The target is a lipocalin-like protein from Bacteroidota.

Target sequence: MNRIYLISLIILLNISCNGFGPVDMSIETENFKISQDELLGKWKMDSFSYKYLSSFKNDSIIIEFKNDSTFILNTSSKLFDNKIDNTTVKGTWKIESFKREKSIILNFKDNISKELQIYKNDKDFQLWHFLSDPDSGERIRFLR

Starting binder sequence: LTEREFTDDEEDRVDRALARLRRYLRNQNYDIISYRILVDEEDDAFLLIVKARYRSADDDDDDDDNVYIFYFYSRRNGRFQLLGPEPA

Every structure and binding outcome here is a computed prediction, not a measurement.

Does Y24V strengthen binding to the target? No, predicted binding gets far weaker. Tyr24, on the binder's helix, rests against the target's Ser132 and Pro134, and with valine the binder cannot be placed reliably. Valine is probably too short to replace the aromatic ring. The starting design remains the running best.

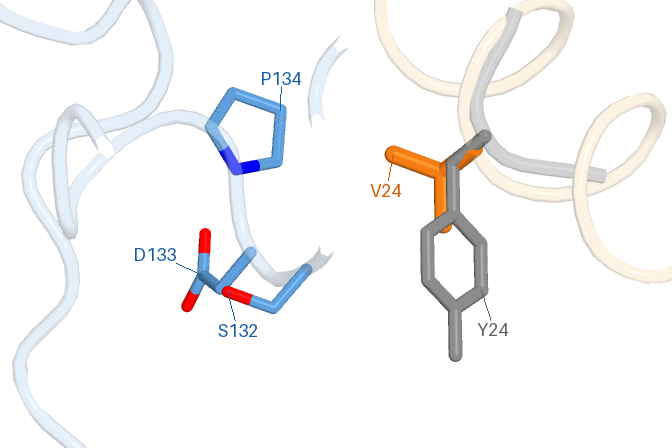
Y24V beside target Ser132, Asp133 and Pro134, with the old side chain gray, the new one orange and target residues blue. Here and below, any dashes link polar atoms that lie close in one sampled model; a bond that most other predictions lack is treated as absent in the text.

Does the design with L47V and Q81M lose or gain affinity? Neither: predicted affinity is about the same. Neither strand position holds a steady contact with the target before or after. Binder Arg20 and Tyr24 pick up contacts with target Pro134 and Asp133, respectively, to no evident benefit, and the substitutions are not kept.

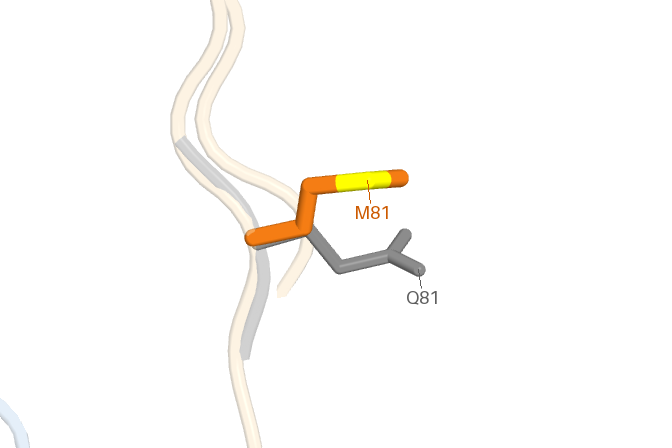
Q81M, with no target residue near enough to be drawn.

After R22I and R26M, does binding go down? Yes, it is predicted to fall steeply. On the binder's helix, Arg22 forms a salt bridge with target Glu96 and lies against Phe98, while Arg26 pairs with target Glu96 and Glu115 and touches Ile105. The new design has no dependable bound arrangement. Losing positive charge opposite these glutamates is a likely cause, though the substitutions cannot be judged separately.

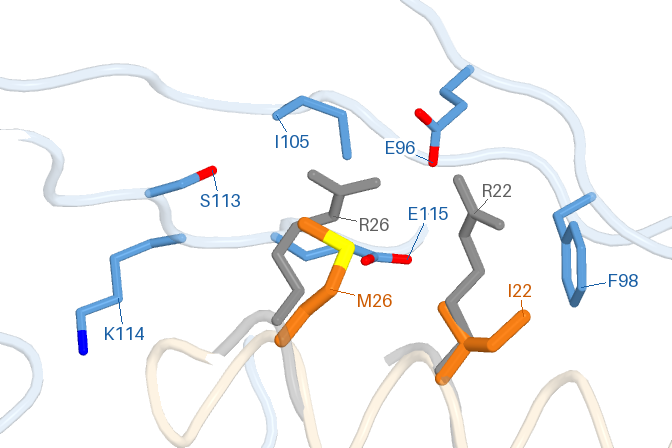
R22I and R26M near target Glu96, Phe98, Ile105 and Glu115.

Does R55Y leave binding better or worse than in the running best? Far worse, by prediction. Arg55, in a binder loop, hydrogen-bonds to the backbone of target Asn111, and with tyrosine the binder's placement becomes uncertain. A rigid ring may be unable to reach that backbone as flexible arginine does.

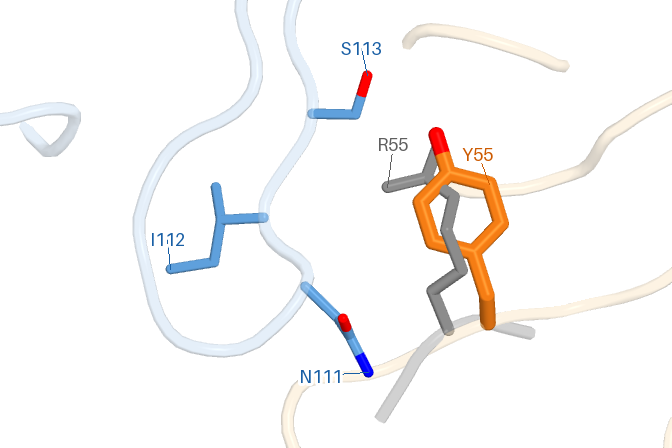
R55Y beside target Asn111, Ile112 and Ser113.

What is the expected effect of N29Q? It is expected to enhance binding. In the binder's loop, Asn29 only grazes target residues 111 to 113, whereas Gln29 settles against Ile112 and hydrogen-bonds to the Ser113 backbone. The extra methylene seems to bring the amide within reach, outweighing the lost packing between binder Arg23 and target Gln117. This design becomes the running best.

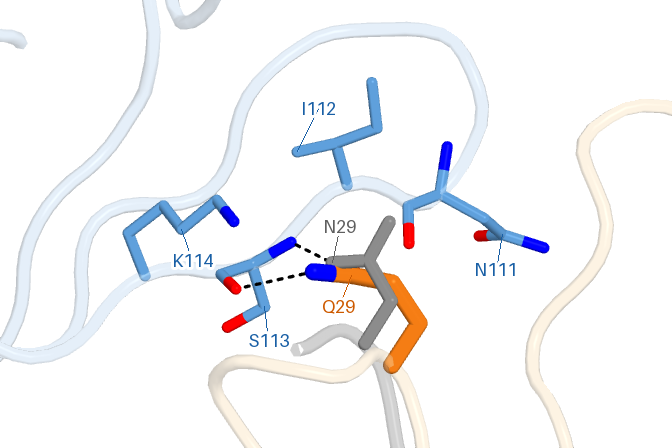
N29Q alongside target Asn111, Ile112, Ser113 and Lys114.

Is binding lost with R79I? Yes, modelled binding declines. Arg79, on a binder strand, only brushes target Ser16, and Ile79 only brushes target Asp135. The binder shifts, bringing its Leu47 against target Ile7 and breaking the salt bridge from its Arg16 to target Glu30, so the cost may be indirect.

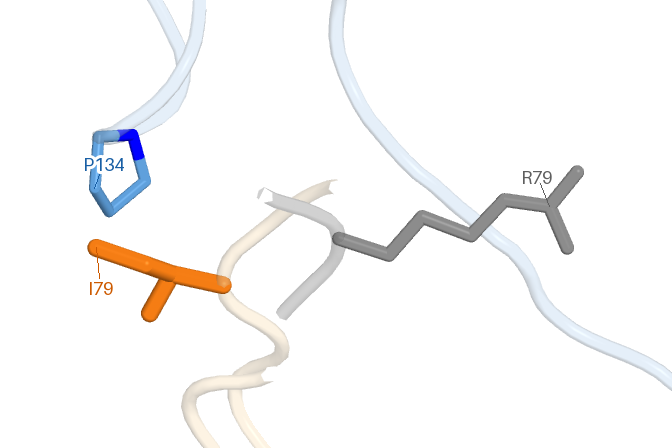
R79I near target Pro134.

Does R22L strengthen binding? No, predicted binding is much weaker. Binder Arg22 both pairs with target Glu96 and leans on Phe98, and the leucine design yields no trustworthy complex. This single substitution suggests that a hydrophobic side chain beside Phe98 cannot make up for arginine's charge and reach.

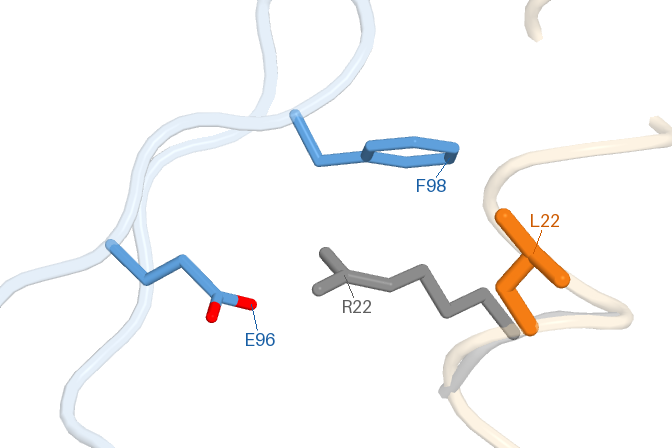
R22L facing target Glu96 and Phe98.

Does the design with R26N and R79I lose or gain affinity? It loses a great deal of predicted affinity. Short, neutral asparagine cannot reproduce binder Arg26's salt bridges to target Glu96 and Glu115, and no clear binding position emerges. R79I alone is less damaging, which suggests that R26N adds harm of its own.

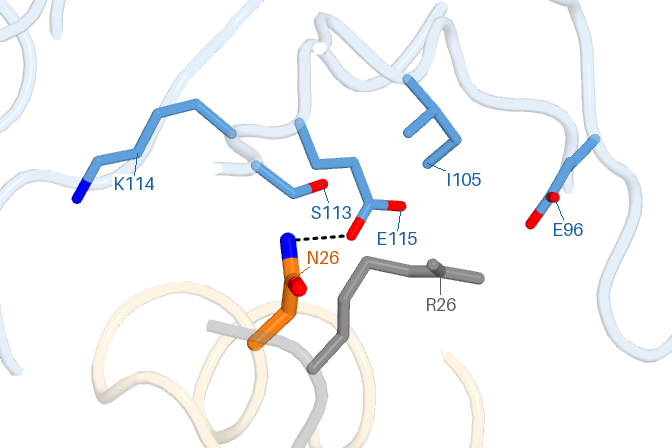
R26N near target Glu96, Ile105 and Glu115.

After L18E and L82V, does binding go down? No, predicted binding goes up instead. Helix position 18 trades leucine's contact with target Phe98 for a salt bridge to Lys99, while strand position 82, previously without a steady partner, now meets target Pro134. The binder shifts: its Phe80 gains a backbone hydrogen bond to target Asp135, and its Arg26 loses packing against target Glu115. Either substitution could be responsible, and both join N29Q in the running best.

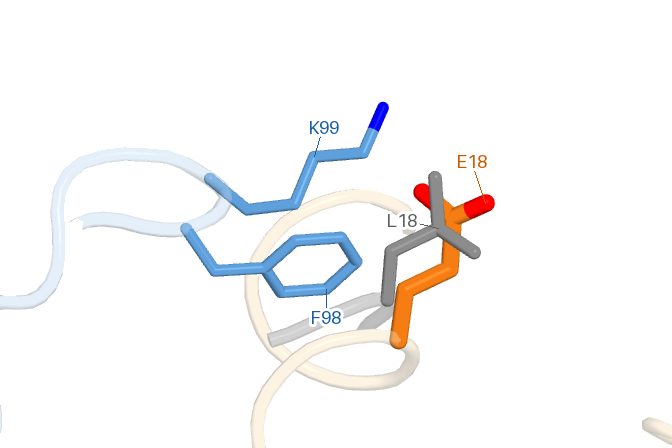
L18E beside target Phe98 and Lys99.

Do R26F and F80K leave binding better or worse than in the running best? Much worse, as modelled. Binder Phe26 spreads over target Ile105, Ser113, Lys114 and Glu115 but forms no salt bridges. Binder Lys80 keeps the backbone hydrogen bond to target Asp135 but gives up the ring's contact with Pro134. Other contacts rearrange too, and the added packing apparently fails to repay the losses.

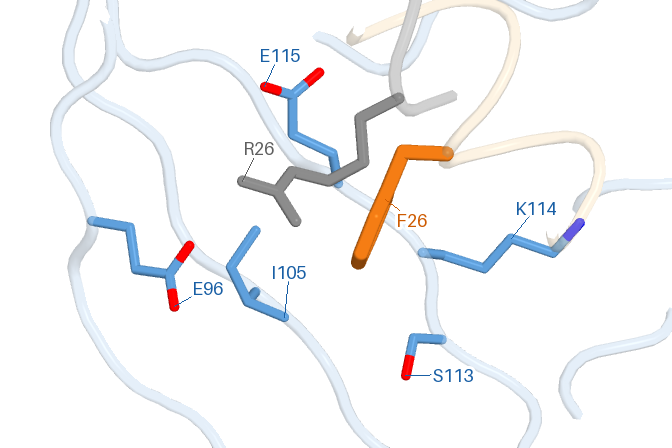
R26F among target Glu96, Ile105, Ser113, Lys114 and Glu115.

What is the expected effect of R16I with A19H? They are expected to diminish binding greatly. Binder position 16 exchanges a salt bridge with target Glu30 for packing against Phe98 and Lys99, and position 19 keeps target Phe98 but loses Glu101. The binder moves, and its Glu18 separates from target Lys99. Lost charge pairing or crowding by histidine could each contribute.

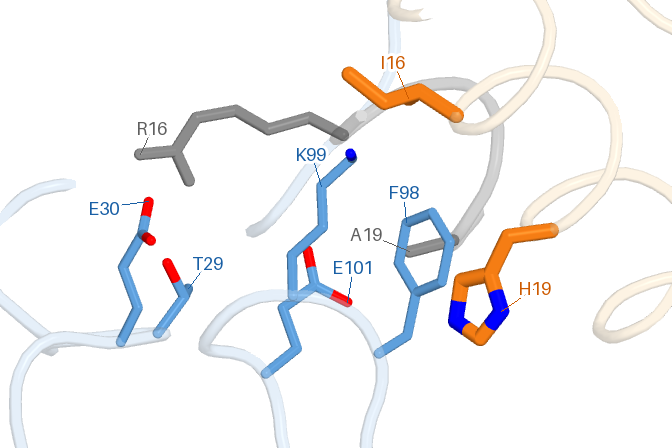
R16I and A19H near target Glu30, Phe98, Lys99 and Glu101.

Is binding lost with E86I? Yes, computed binding declines. This binder loop position has no lasting target contact with either side chain, and the only new contact is packing between binder Asp12 and target Arg100. The contacts do not explain the decline.

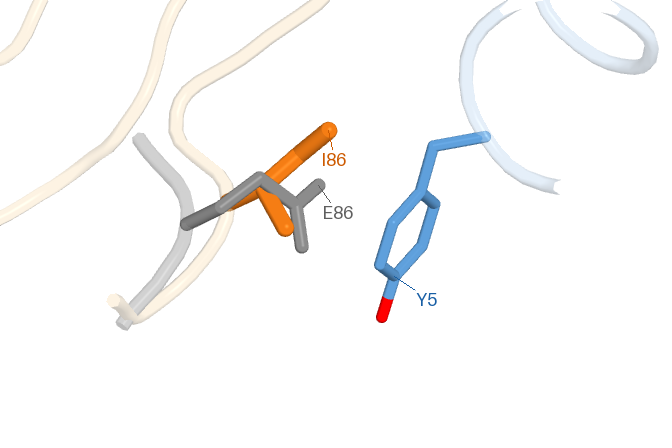
E86I with target Tyr5.

Does A19L strengthen binding? No, it is predicted to weaken binding sharply. Binder Leu19 touches target Phe98 and Glu101 just as alanine does, but the salt bridge from binder Arg16 to target Glu30 disappears. Leucine may project too far from the helix for this close-fitting spot.

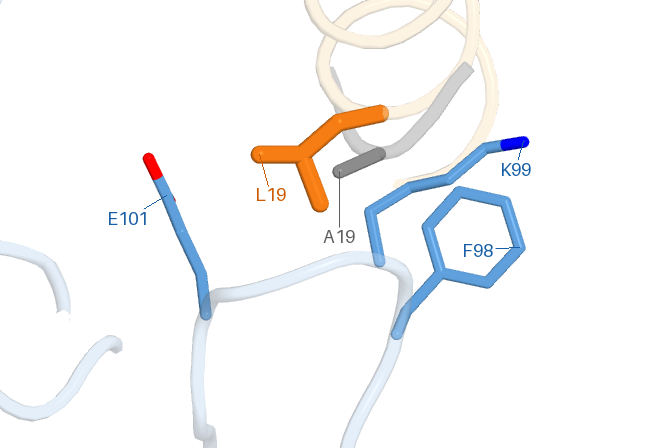
A19L against target Phe98, Lys99 and Glu101.

Does the L47F design lose or gain affinity? Neither, according to the prediction. Like leucine and valine at this binder strand position, phenylalanine finds no consistent partner on the target, which may explain the tolerance. The running best keeps Leu47.

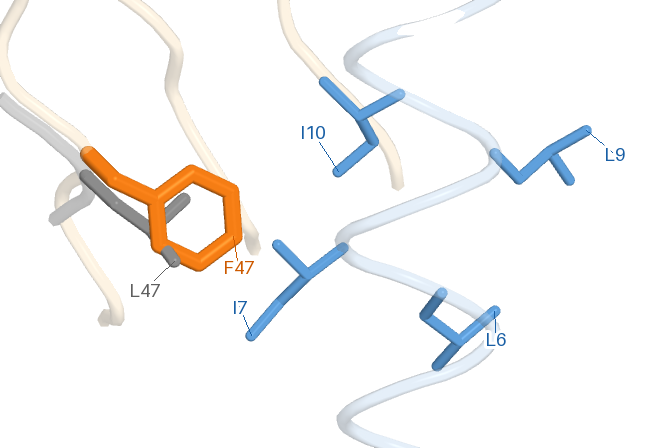
L47F with target Leu6, Ile7, Leu9 and Ile10.

After D15E and L47T, does binding go down? Yes, predicted binding drops a long way. On the helix, Asp15 forms salt bridges with target Lys99 and Arg100. Glu15 still touches Lys99 but pairs only with Arg100, so the longer side chain may misplace the charge. Binder Thr47 makes no steady contact, though a polar residue there could also unsettle the fold.

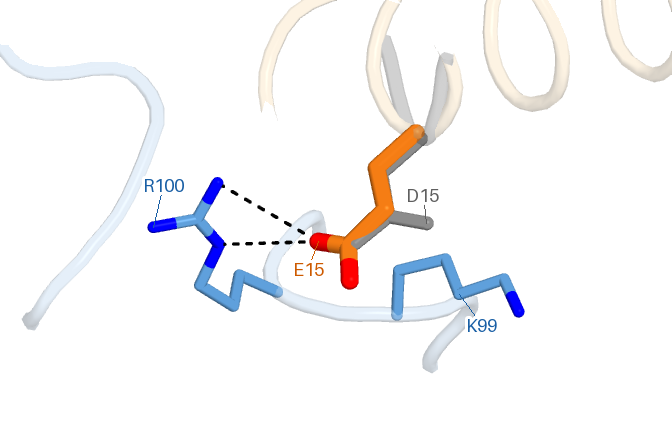
D15E beside target Lys99 and Arg100.

Do R22K and R75H leave binding better or worse than in the running best? The prediction is far worse. Binder Lys22 retains the salt bridge to target Glu96 and the contact with Phe98, and strand position 75 has no stable target contact in either form. The contacts leave this loss unexplained, and neither substitution can be singled out.

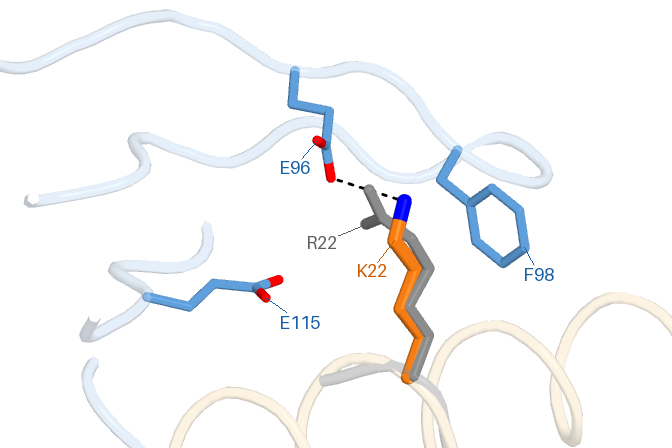
R22K near target Glu96, Phe98 and Glu115.

What is the expected effect of S56N? It is expected to have little effect on binding. Ser56, in a binder loop, makes a backbone hydrogen bond with target Asn111, whereas Asn56 merely skims Asp110 and Asn111. That bond seems to matter little, and the running best stays as it is.

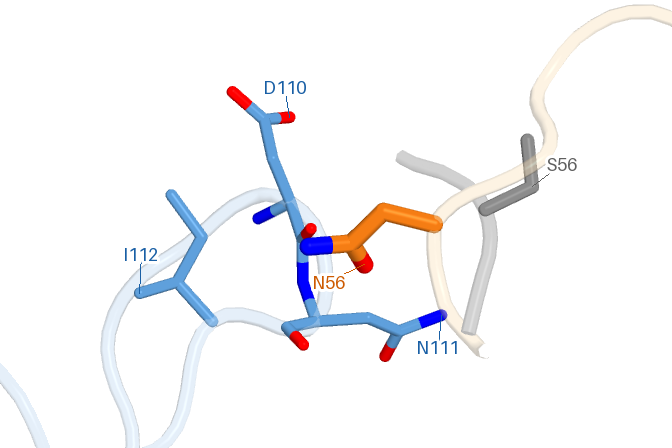
S56N alongside target Asp110, Asn111 and Ile112.

Is binding lost with L1V and E18D? Yes, predicted binding declines severely, and the binder's position on the target becomes unclear. Binder Leu1 has no regular target contact, while Glu18 pairs with target Lys99. The shorter reach of aspartate is therefore the likelier cause, though it is not tested alone.

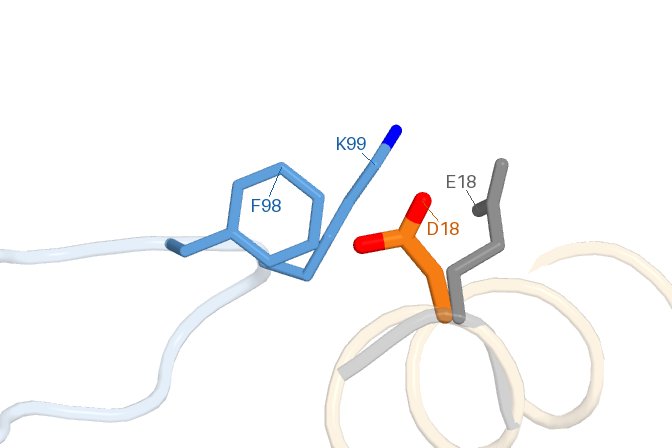
E18D near target Phe98 and Lys99.

Do D12R and A19V strengthen binding? Yes, they are predicted to strengthen it. Binder Val19 keeps target Phe98 and Glu101 and adds Lys99, and binder Tyr24 regains target Ser132. Salt bridges are lost between binder position 12 and target Arg100, and between binder Arg23 and target Glu101. Compact valine may fit where leucine does not, but its share cannot be separated from that of D12R. Both are carried forward.

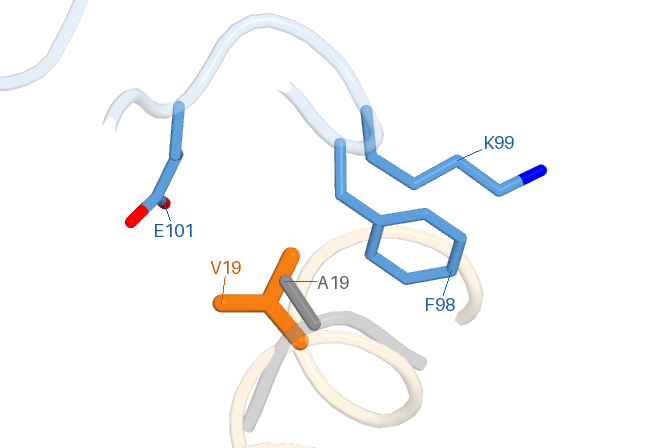
A19V against target Phe98, Lys99 and Glu101.

The best design overall carries D12R, L18E, A19V, N29Q and L82V. It is predicted to bind far better than the start, and its interface is modelled with confidence.

Final binder sequence: LTEREFTDDEERRVDRAEVRLRRYLRNQQYDIISYRILVDEEDDAFLLIVKARYRSADDDDDDDDNVYIFYFYSRRNGRFQVLGPEPA

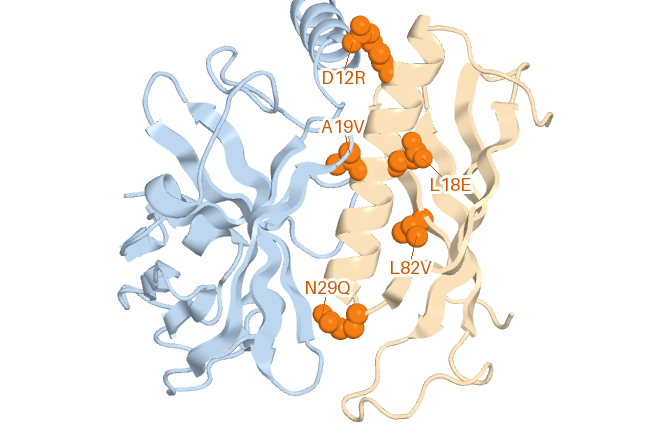
The whole final complex, with the target pale blue, the binder pale orange and side chains that differ from the start as orange spheres.

Against this target, the predictions favor a binder helix that matches the charges on either side of target Phe98. Binder Asp15 and Glu18 pair with target Lys99, while binder Arg22 and Arg26 meet target Glu96, with Arg26 also reaching Glu115. Between these groups, position 19 suits a small hydrophobic residue such as alanine or valine. Further along, binder Arg23 and Asn27 hydrogen-bond to the target's strand, though neither is tested by substitution.

Around the helix, the predictions favor Tyr24, Phe80 and Val82 gathered on target Pro134, with the most direct evidence for the tyrosine. They also favor polar loop side chains long enough to reach the target's backbone, Gln29 to Ser113 and Arg55 to Asn111, and keeping binder Arg79, which ends up paired with target Asp135. Binder positions 47, 56 and 81 tolerate some change without benefit.

The predictions disfavor neutral residues at binder positions 22 and 26, valine at 24, tyrosine at 55, bulky side chains at 19 and isoleucine at 79 or 86. Even substitutions that preserve charge deserve caution: D15E, E18D and R22K each appear, alongside another substitution, in a design predicted to bind far worse.